# Mutations in a minibinder against ribosomal RNA large subunit methyltransferase H

The target is ribosomal RNA large subunit methyltransferase H from Acidobacteriota.

Target sequence: MRLRLIWTGKTRNEHLRALADDYLKRLSRFVRCEVVELRECTAADERACLEEEGKRILGALASDALAVLLDVGGPTRWSSEELAAQVEGWQGRSVKEVAFVVGGHLGISDEVRRRADVRWSLSPLTLTHEMARVLVAEQLYRAYTITRGLPYQK

Starting binder sequence: GAIQRYIDVRTALSKLASPKKAEEYGSLAVMLMRLFEKLEGDTEDDKYLSRLYAGAFRDFLKEFGLDQVKEAQEAQAELERAVAAQ

The two are predicted to dock like this:
Amino acid sequence: MRLRLIWTGKTRNEHLRALADDYLKRLSRFVRCEVVELRECTAADERACLEEEGKRILGALASDALAVLLDVGGPTRWSSEELAAQVEGWQGRSVKEVAFVVGGHLGISDEVRRRADVRWSLSPLTLTHEMARVLVAEQLYRAYTITRGLPYQK
Amino acid sequence: GAIQRYIDVRTALSKLASPKKAEEYGSLAVMLMRLFEKLEGDTEDDKYLSRLYAGAFRDFLKEFGLDQVKEAQEAQAELERAVAAQ
């Protein structure tokens, strides 16, 4: 099983970039993990840009990937222990790829939302897209530390 | 202790919350929770992550235009003291 993190736009905050890179490096010791960073749309029409960014996301998703969309309104909420169990379950079912999708500044298109196999609400709080990248990487790392019995939380 | 420091900083930040700044407040609040989680630890890894989260918090205050706001300056000063004492 491999993990992919797919997001739109660069991480411009240097400390958030350092946090995300650090958690991804930690995560890579447990599982094959790759980042796919997609171009932002810069046109003035935000609705058209949202749709264009959505098409770029869909083009980056393998047809057989399990797509987990980070969606503040999504019905799925996991504790760290539940996420750890979910990751073990995906490995146990021989899922080849799990793709975690974080939208850009404009959010997520309806087409991406319909493609998602899971819509994960990461926090009850509304987050910037750059903070969401850090938190996804951190939560995945935390999940692996739980399954491996390694100290990280507490 | 660290829980009271978290409450004090979170309370100061809540004065900055508004519907227009929901993403900024939410991101700062989550970052703060992670920072204080690592401040309770004493390993070199905990200290390293505490410094990264504190730097990110400082950068967000600047990016959001909050670095000259009294409540945010007080929050930043409290965080810097906590990191230095770790």

All structures and effects described here are computed predictions, with no input from binding measurements.

## Mutant 1

The mutation is phenylalanine 60 to tyrosine, in binder helix 3, where the original ring rests against target Leu16. The mutant is superior by the score and becomes the parent sequence. Tyr60 retains Leu16 while packing against and hydrogen bonding to target Thr128. Its hydroxyl probably adds a polar anchor without sacrificing hydrophobic contact. Elsewhere, binder Glu37 and Lys38 gain hydrogen bonds to target Gln153 and Tyr152, respectively.

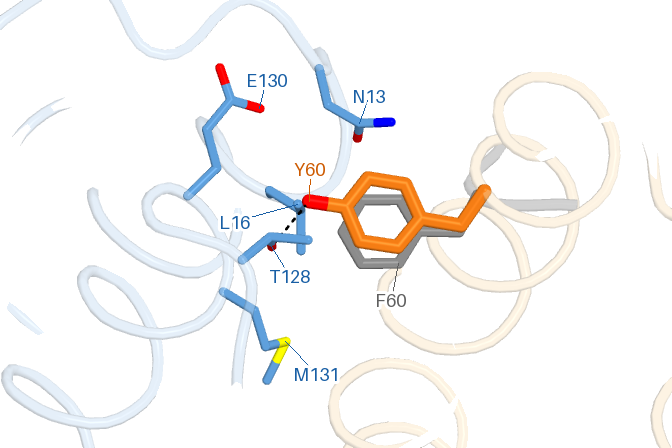
Phenylalanine 60 (gray) to tyrosine (orange), with target residues including Leu16 and Thr128 in blue. In every panel, a dashed line is a polar contact in that particular model; the text goes by what most predictions agree on, which may be fewer bonds.

## Mutant 2

This mutant combines glutamate 37 to tyrosine (helix 2) with aspartate 59 to glutamate (helix 3). Glu37 contacts target Gln153 and forms a salt bridge with Arg142; Asp59 hydrogen bonds to target Asn13 and His15. By the score, the pair is inferior to the parent sequence. Tyr37 only grazes target Lys154. The longer Glu59 keeps His15 but loses the Asn13 hydrogen bond and approaches the like charge of target Glu14. Either mutation could be responsible.

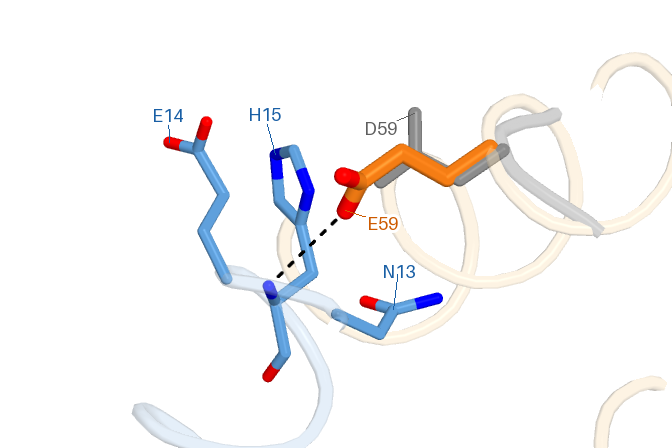
Aspartate 59 to glutamate, beside target Asn13, Glu14 and His15.

## Mutant 3

Helix 2 receives glutamate 23 to aspartate and methionine 31 to tyrosine. Glu23 lies along target Thr126, Leu127 and Thr128, and Met31 touches target Leu16 and Met131. The result is far inferior by the score. Asp23 reaches only Thr126, Tyr31 keeps both partners, and binder Ser27 loses a hydrogen bond to Thr128. Shorter reach at 23 or a rigid ring at 31 may unsettle this patch.

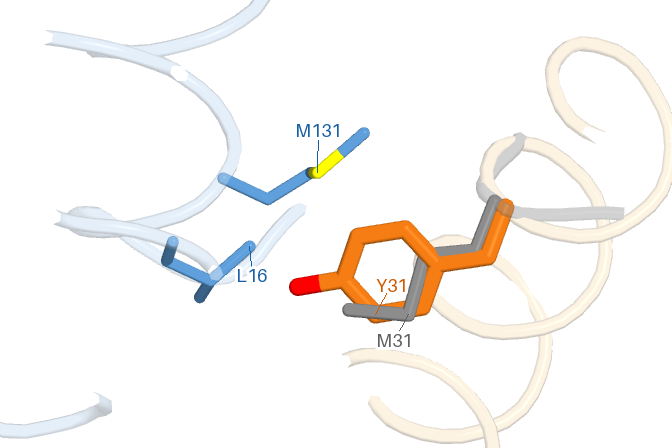
Methionine 31 to tyrosine, with target Leu16 and Met131.

## Mutant 4

Glutamate 23 to histidine accompanies glutamate 37 to arginine, replacing residues that contact target Thr126 to Thr128 and target Arg142 and Gln153, respectively. The score is essentially unchanged, and the parent sequence stays. His23 covers the same three residues, suggesting that reach matters more than charge there. Arg37 packs against target Lys154, so the Arg142 salt bridge appears dispensable in this combination.

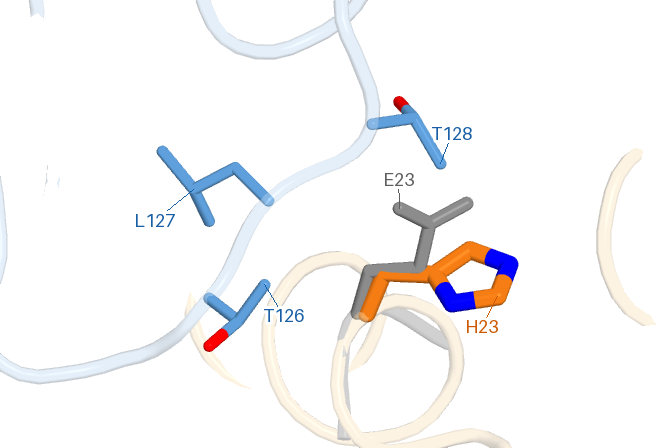
Glutamate 23 to histidine, along target Thr126, Leu127 and Thr128.

## Mutant 5

The mutations are lysine 38 to leucine (helix 2) and tyrosine 53 to arginine (helix 3). Lys38 hydrogen bonds to target Tyr152, while Tyr53 packs against target Leu19 and hydrogen bonds to Tyr23. This mutant is far inferior by the score. Its position on the target is too uncertain to assign contacts. A charge in place of a ring beside hydrophobic Leu19 is plausibly costly, although Leu38 may contribute.

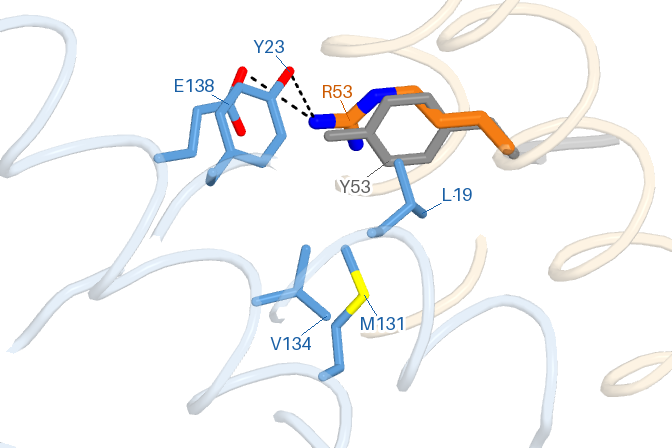
Tyrosine 53 to arginine, with target residues including Leu19 and Tyr23.

## Mutant 6

Alanine 22 to isoleucine is paired with glutamate 37 to aspartate, both in helix 2. Ala22 brushes target Thr126, and Glu37 pairs with target Arg142. The score marks the combination as far inferior. Ile22 finds no stable partner, Asp37 loses the salt bridge, and binder Glu23 loses target Leu127 and Thr128. Because mutant 4 tolerates losing that bridge, disturbance around Glu23 may be the better explanation.

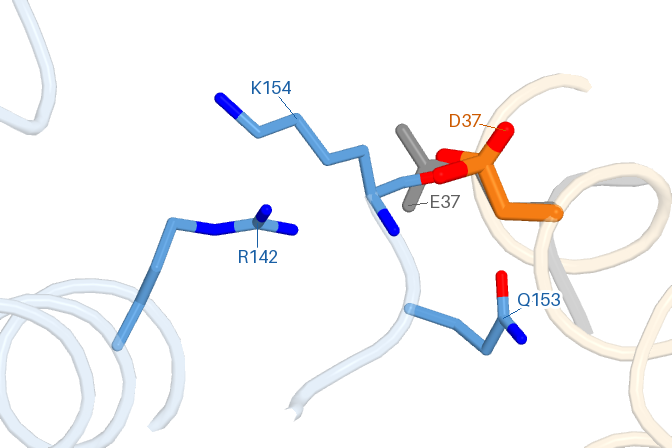
Glutamate 37 to aspartate, near target Arg142, Gln153 and Lys154.

## Mutant 7

Here alanine 12 to glutamate (helix 1) joins tyrosine 48 to arginine (helix 3). Ala12 has no persistent target contact, and Tyr48 leans on target Asp22. Mutant and parent sequence are comparable by the score, so neither mutation is kept. Glu12 remains off the interface, while Arg48 forms a salt bridge with Asp22 that may merely compensate for the lost ring packing.

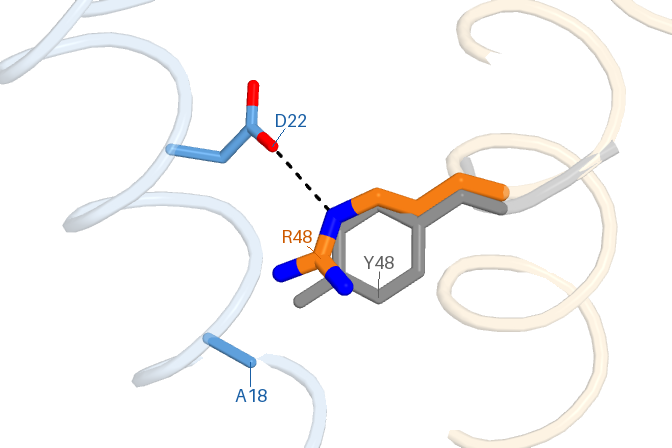
Tyrosine 48 to arginine, with target Ala18 and Asp22.

## Mutant 8

Aspartate 59 to arginine replaces the binder's hydrogen-bonding partner for target Asn13 and His15. By the score, the mutant is far inferior. Arg59 still touches Asn13 and gains a salt bridge with target Glu14, but both hydrogen bonds disappear. The site seems to favor a short hydrogen-bond acceptor over a long, positively charged donor.

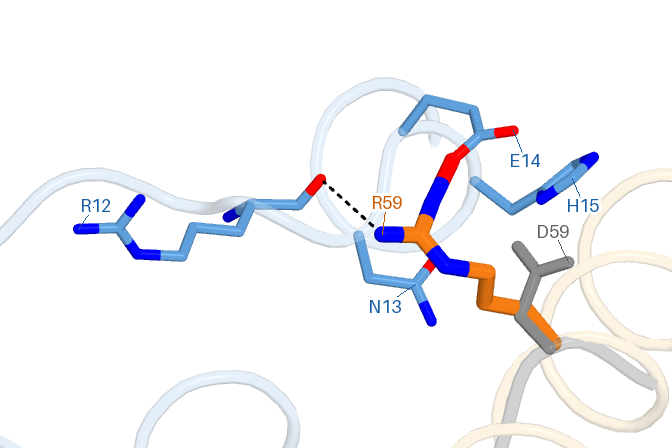
Aspartate 59 to arginine, beside target Arg12, Asn13, Glu14 and His15.

## Mutant 9

Helix 3 takes aspartate 46 to asparagine and leucine 49 to phenylalanine. Asp46 skims target Gln153, and Leu49 packs against target Tyr23. The mutant is level with the parent sequence by the score and is not retained. Asn46 has no lasting contact, whereas Phe49 spreads across target Leu19, Asp22, Tyr23 and Arg26. There is apparently room for a ring, but the contacts do not explain the lack of benefit.

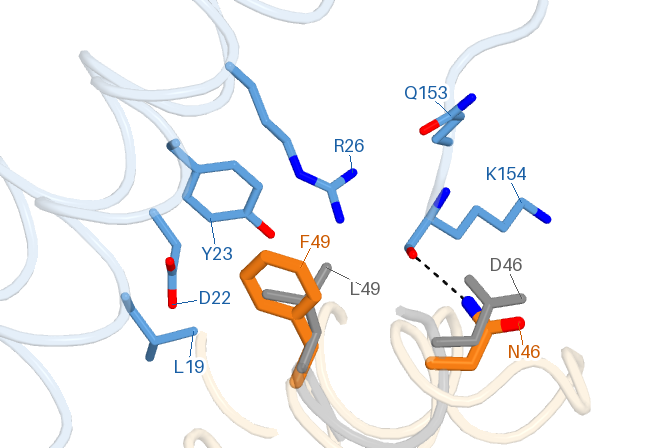
Leucine 49 to phenylalanine and aspartate 46 to asparagine, with target residues including Leu19, Tyr23, Arg26 and Gln153.

## Mutant 10

The mutation leucine 16 to valine alters a residue in binder helix 1 that has no regular target contact. The score shows little difference, and the parent sequence stands. Val16 also stays clear of the target, which probably explains the tolerance.

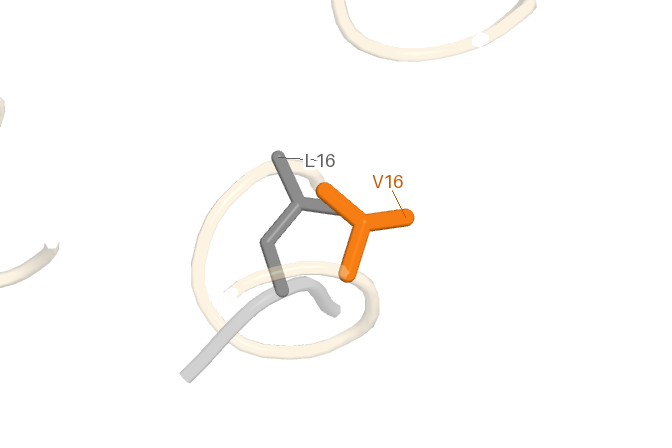
Binder leucine 16 to valine, with no target residue near enough to draw.

## Mutant 11

Alanine 22 to leucine is combined with aspartate 59 to proline. Ala22 lightly touches target Thr126, and Asp59 hydrogen bonds to target Asn13 and His15. The pair proves far inferior by the score, and no reliable complex is predicted. Proline cannot reproduce those side-chain bonds and may distort helix 3; added bulk at 22 could also interfere.

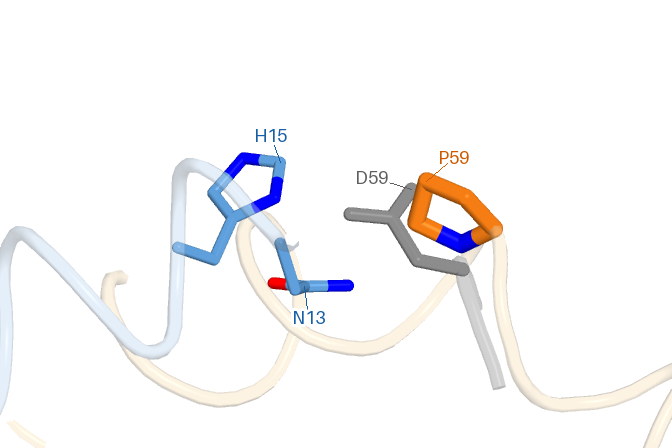
Aspartate 59 to proline, overlaid on the parent sequence's pose beside target Asn13 and His15.

## Mutant 12

Tyrosine 48 to arginine now appears alone, replacing the ring against target Asp22. It is neither superior nor inferior by the score and is not carried forward. The salt bridge with Asp22 forms again, here with target Arg26 nearby. Repulsion between the arginines and lost packing may offset the attraction.

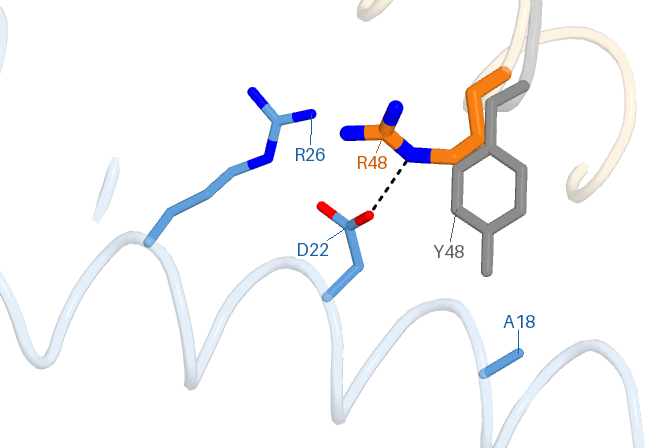
Tyrosine 48 to arginine, with target Ala18, Asp22 and Arg26.

## Mutant 13

The mutations, both in helix 3, are aspartate 45 to serine and leucine 49 to methionine. Asp45 forms a salt bridge with target Arg26, and Leu49 contacts target Tyr23. The score barely moves, leaving the parent sequence in place. Ser45 hydrogen bonds to Arg26, while flexible Met49 reaches target Leu19, Asp22 and Tyr23. Each may be an adequate substitute, or their effects may cancel.

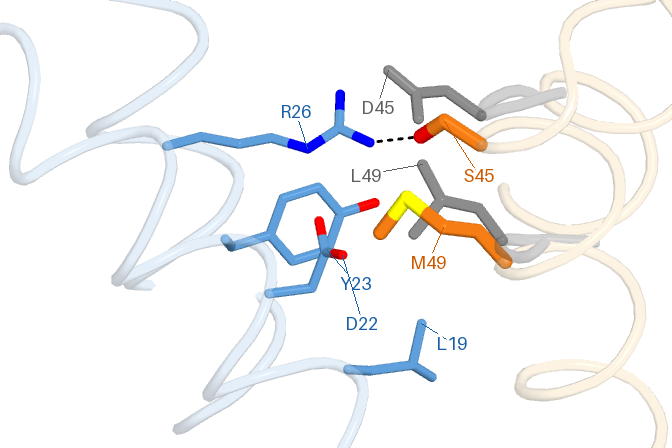
Leucine 49 to methionine and aspartate 45 to serine, with target Leu19, Asp22, Tyr23 and Arg26.

## Mutant 14

Leucine 52 to isoleucine changes a helix 3 residue seated against target Ala18 and Leu19. This mutant is inferior by the score. Ile52 keeps Leu19 but trades Ala18 for target His15, and binder Leu49 loses target Tyr23. Branching next to the backbone probably fits the target helix less well, despite the similar size and hydrophobicity.

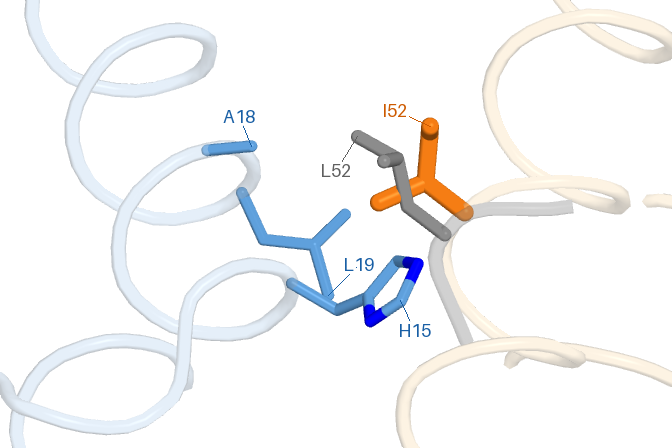
Leucine 52 to isoleucine, against target His15, Ala18 and Leu19.

## Mutant 15

Alanine 56 to threonine modifies a helix 3 residue that packs against target Leu16. The score places the mutant far inferior to the parent sequence. Thr56 still touches Leu16, but binder Met31 no longer does, and the hydrogen bonds to target Tyr152 and Gln153 are lost. A larger, polar, branched side chain may crowd this close hydrophobic contact.

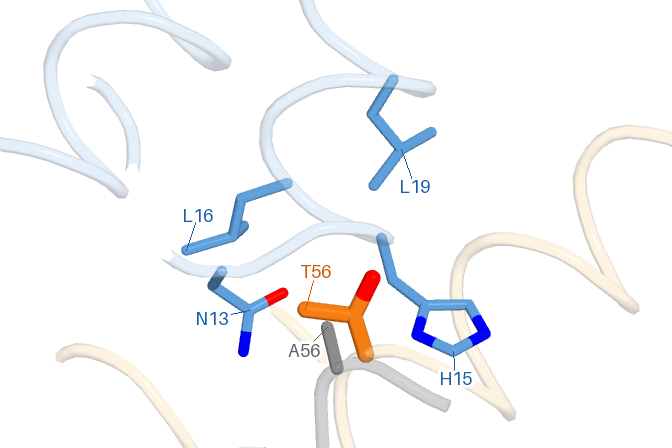
Alanine 56 to threonine, with target Asn13, His15, Leu16 and Leu19.

## Mutant 16

Leucine 52 to valine comes with aspartate 59 to asparagine. Leu52 contacts target Ala18 and Leu19, and Asp59 bonds to target Asn13 and His15. Together they are far inferior by the score, with no dependable binding geometry predicted. Valine shares isoleucine's branching and is shorter, while asparagine removes the negative charge; either could account for the decline.

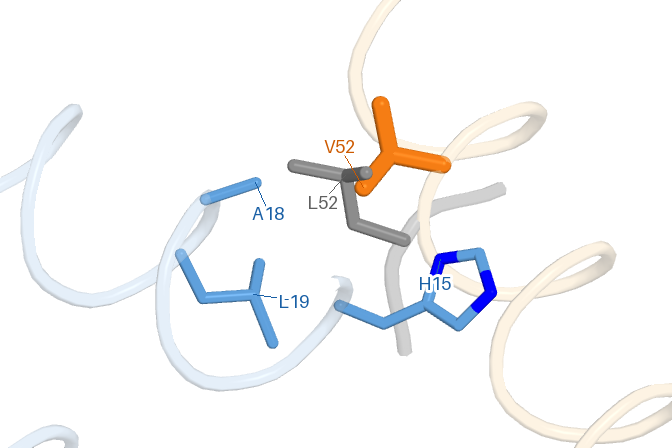
Leucine 52 to valine, near target His15, Ala18 and Leu19.

## Mutant 17

Arginine 10 to leucine (helix 1) is paired with lysine 38 to glutamate (helix 2). Arg10 grazes target Leu125, and Lys38 packs against and hydrogen bonds to target Tyr152. Superior by the score, this mutant becomes the parent sequence. Leu10 makes no consistent target contact, and Glu38 only brushes target Tyr23 and Tyr152, but binder Arg34 now hydrogen bonds to both tyrosines. Glu38, one helical turn away, may help orient Arg34, although neither mutation is tested alone.

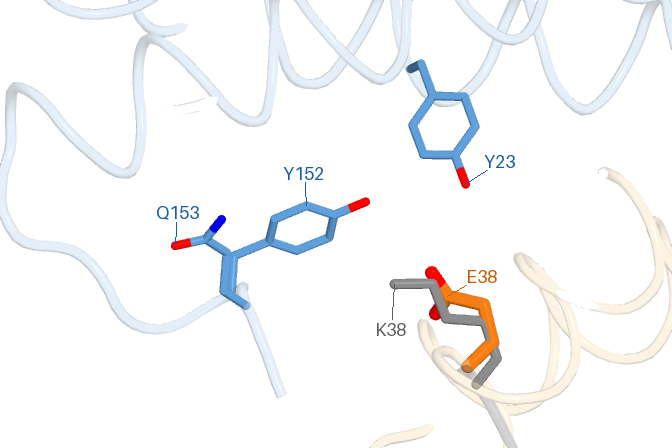
Lysine 38 to glutamate, with target Tyr23, Tyr152 and Gln153.

## Final design and target preferences

Mutant 17 is the best design overall and is far superior to the starting binder by the score, with a confidently predicted interface. It carries phenylalanine 60 to tyrosine, arginine 10 to leucine and lysine 38 to glutamate.

Final binder sequence: GAIQRYIDVLTALSKLASPKKAEEYGSLAVMLMRLFEELEGDTEDDKYLSRLYAGAFRDYLKEFGLDQVKEAQEAQAELERAVAAQ

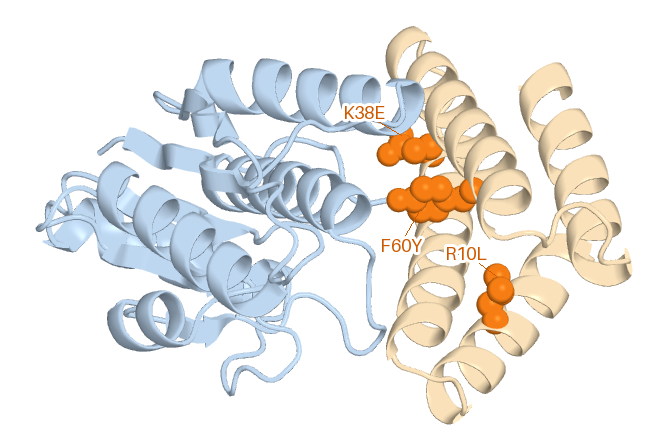
The final complex, with the target pale blue, the binder pale orange and the mutated side chains as orange spheres.

In binder helix 3, the predictions favor leucine at 52, alanine at 56 and tyrosine at 53 and 60, covering target Leu16, Ala18, Leu19 and Tyr23, with Tyr60 also bonding to Thr128. They favor aspartate at 59 for target Asn13 and His15. Binder positions 45, 48 and 49 appear more permissive, accepting serine, arginine and larger hydrophobic residues, respectively, without gain.

In helix 2, the favored design has enough reach at 23 to span target Thr126 to Thr128, and Glu38 beside Arg34. Binder Ser27 bonds to target Thr128, Val30 packs against Leu127 and Leu135, and Arg34 engages Glu138, Tyr23 and Tyr152, though these three positions are never varied. Binder Met31 covers target Leu16 and Met131.

The predictions argue most directly against isoleucine at 52, threonine at 56 and arginine at 59. Bulk at 22, aspartate at 23, tyrosine at 31, aspartate or tyrosine at 37, leucine at 38, valine at 52, arginine at 53 and the other replacements at 59 are disfavored only as members of pairs. Additional contacts or salt bridges alone do not ensure stronger predicted binding.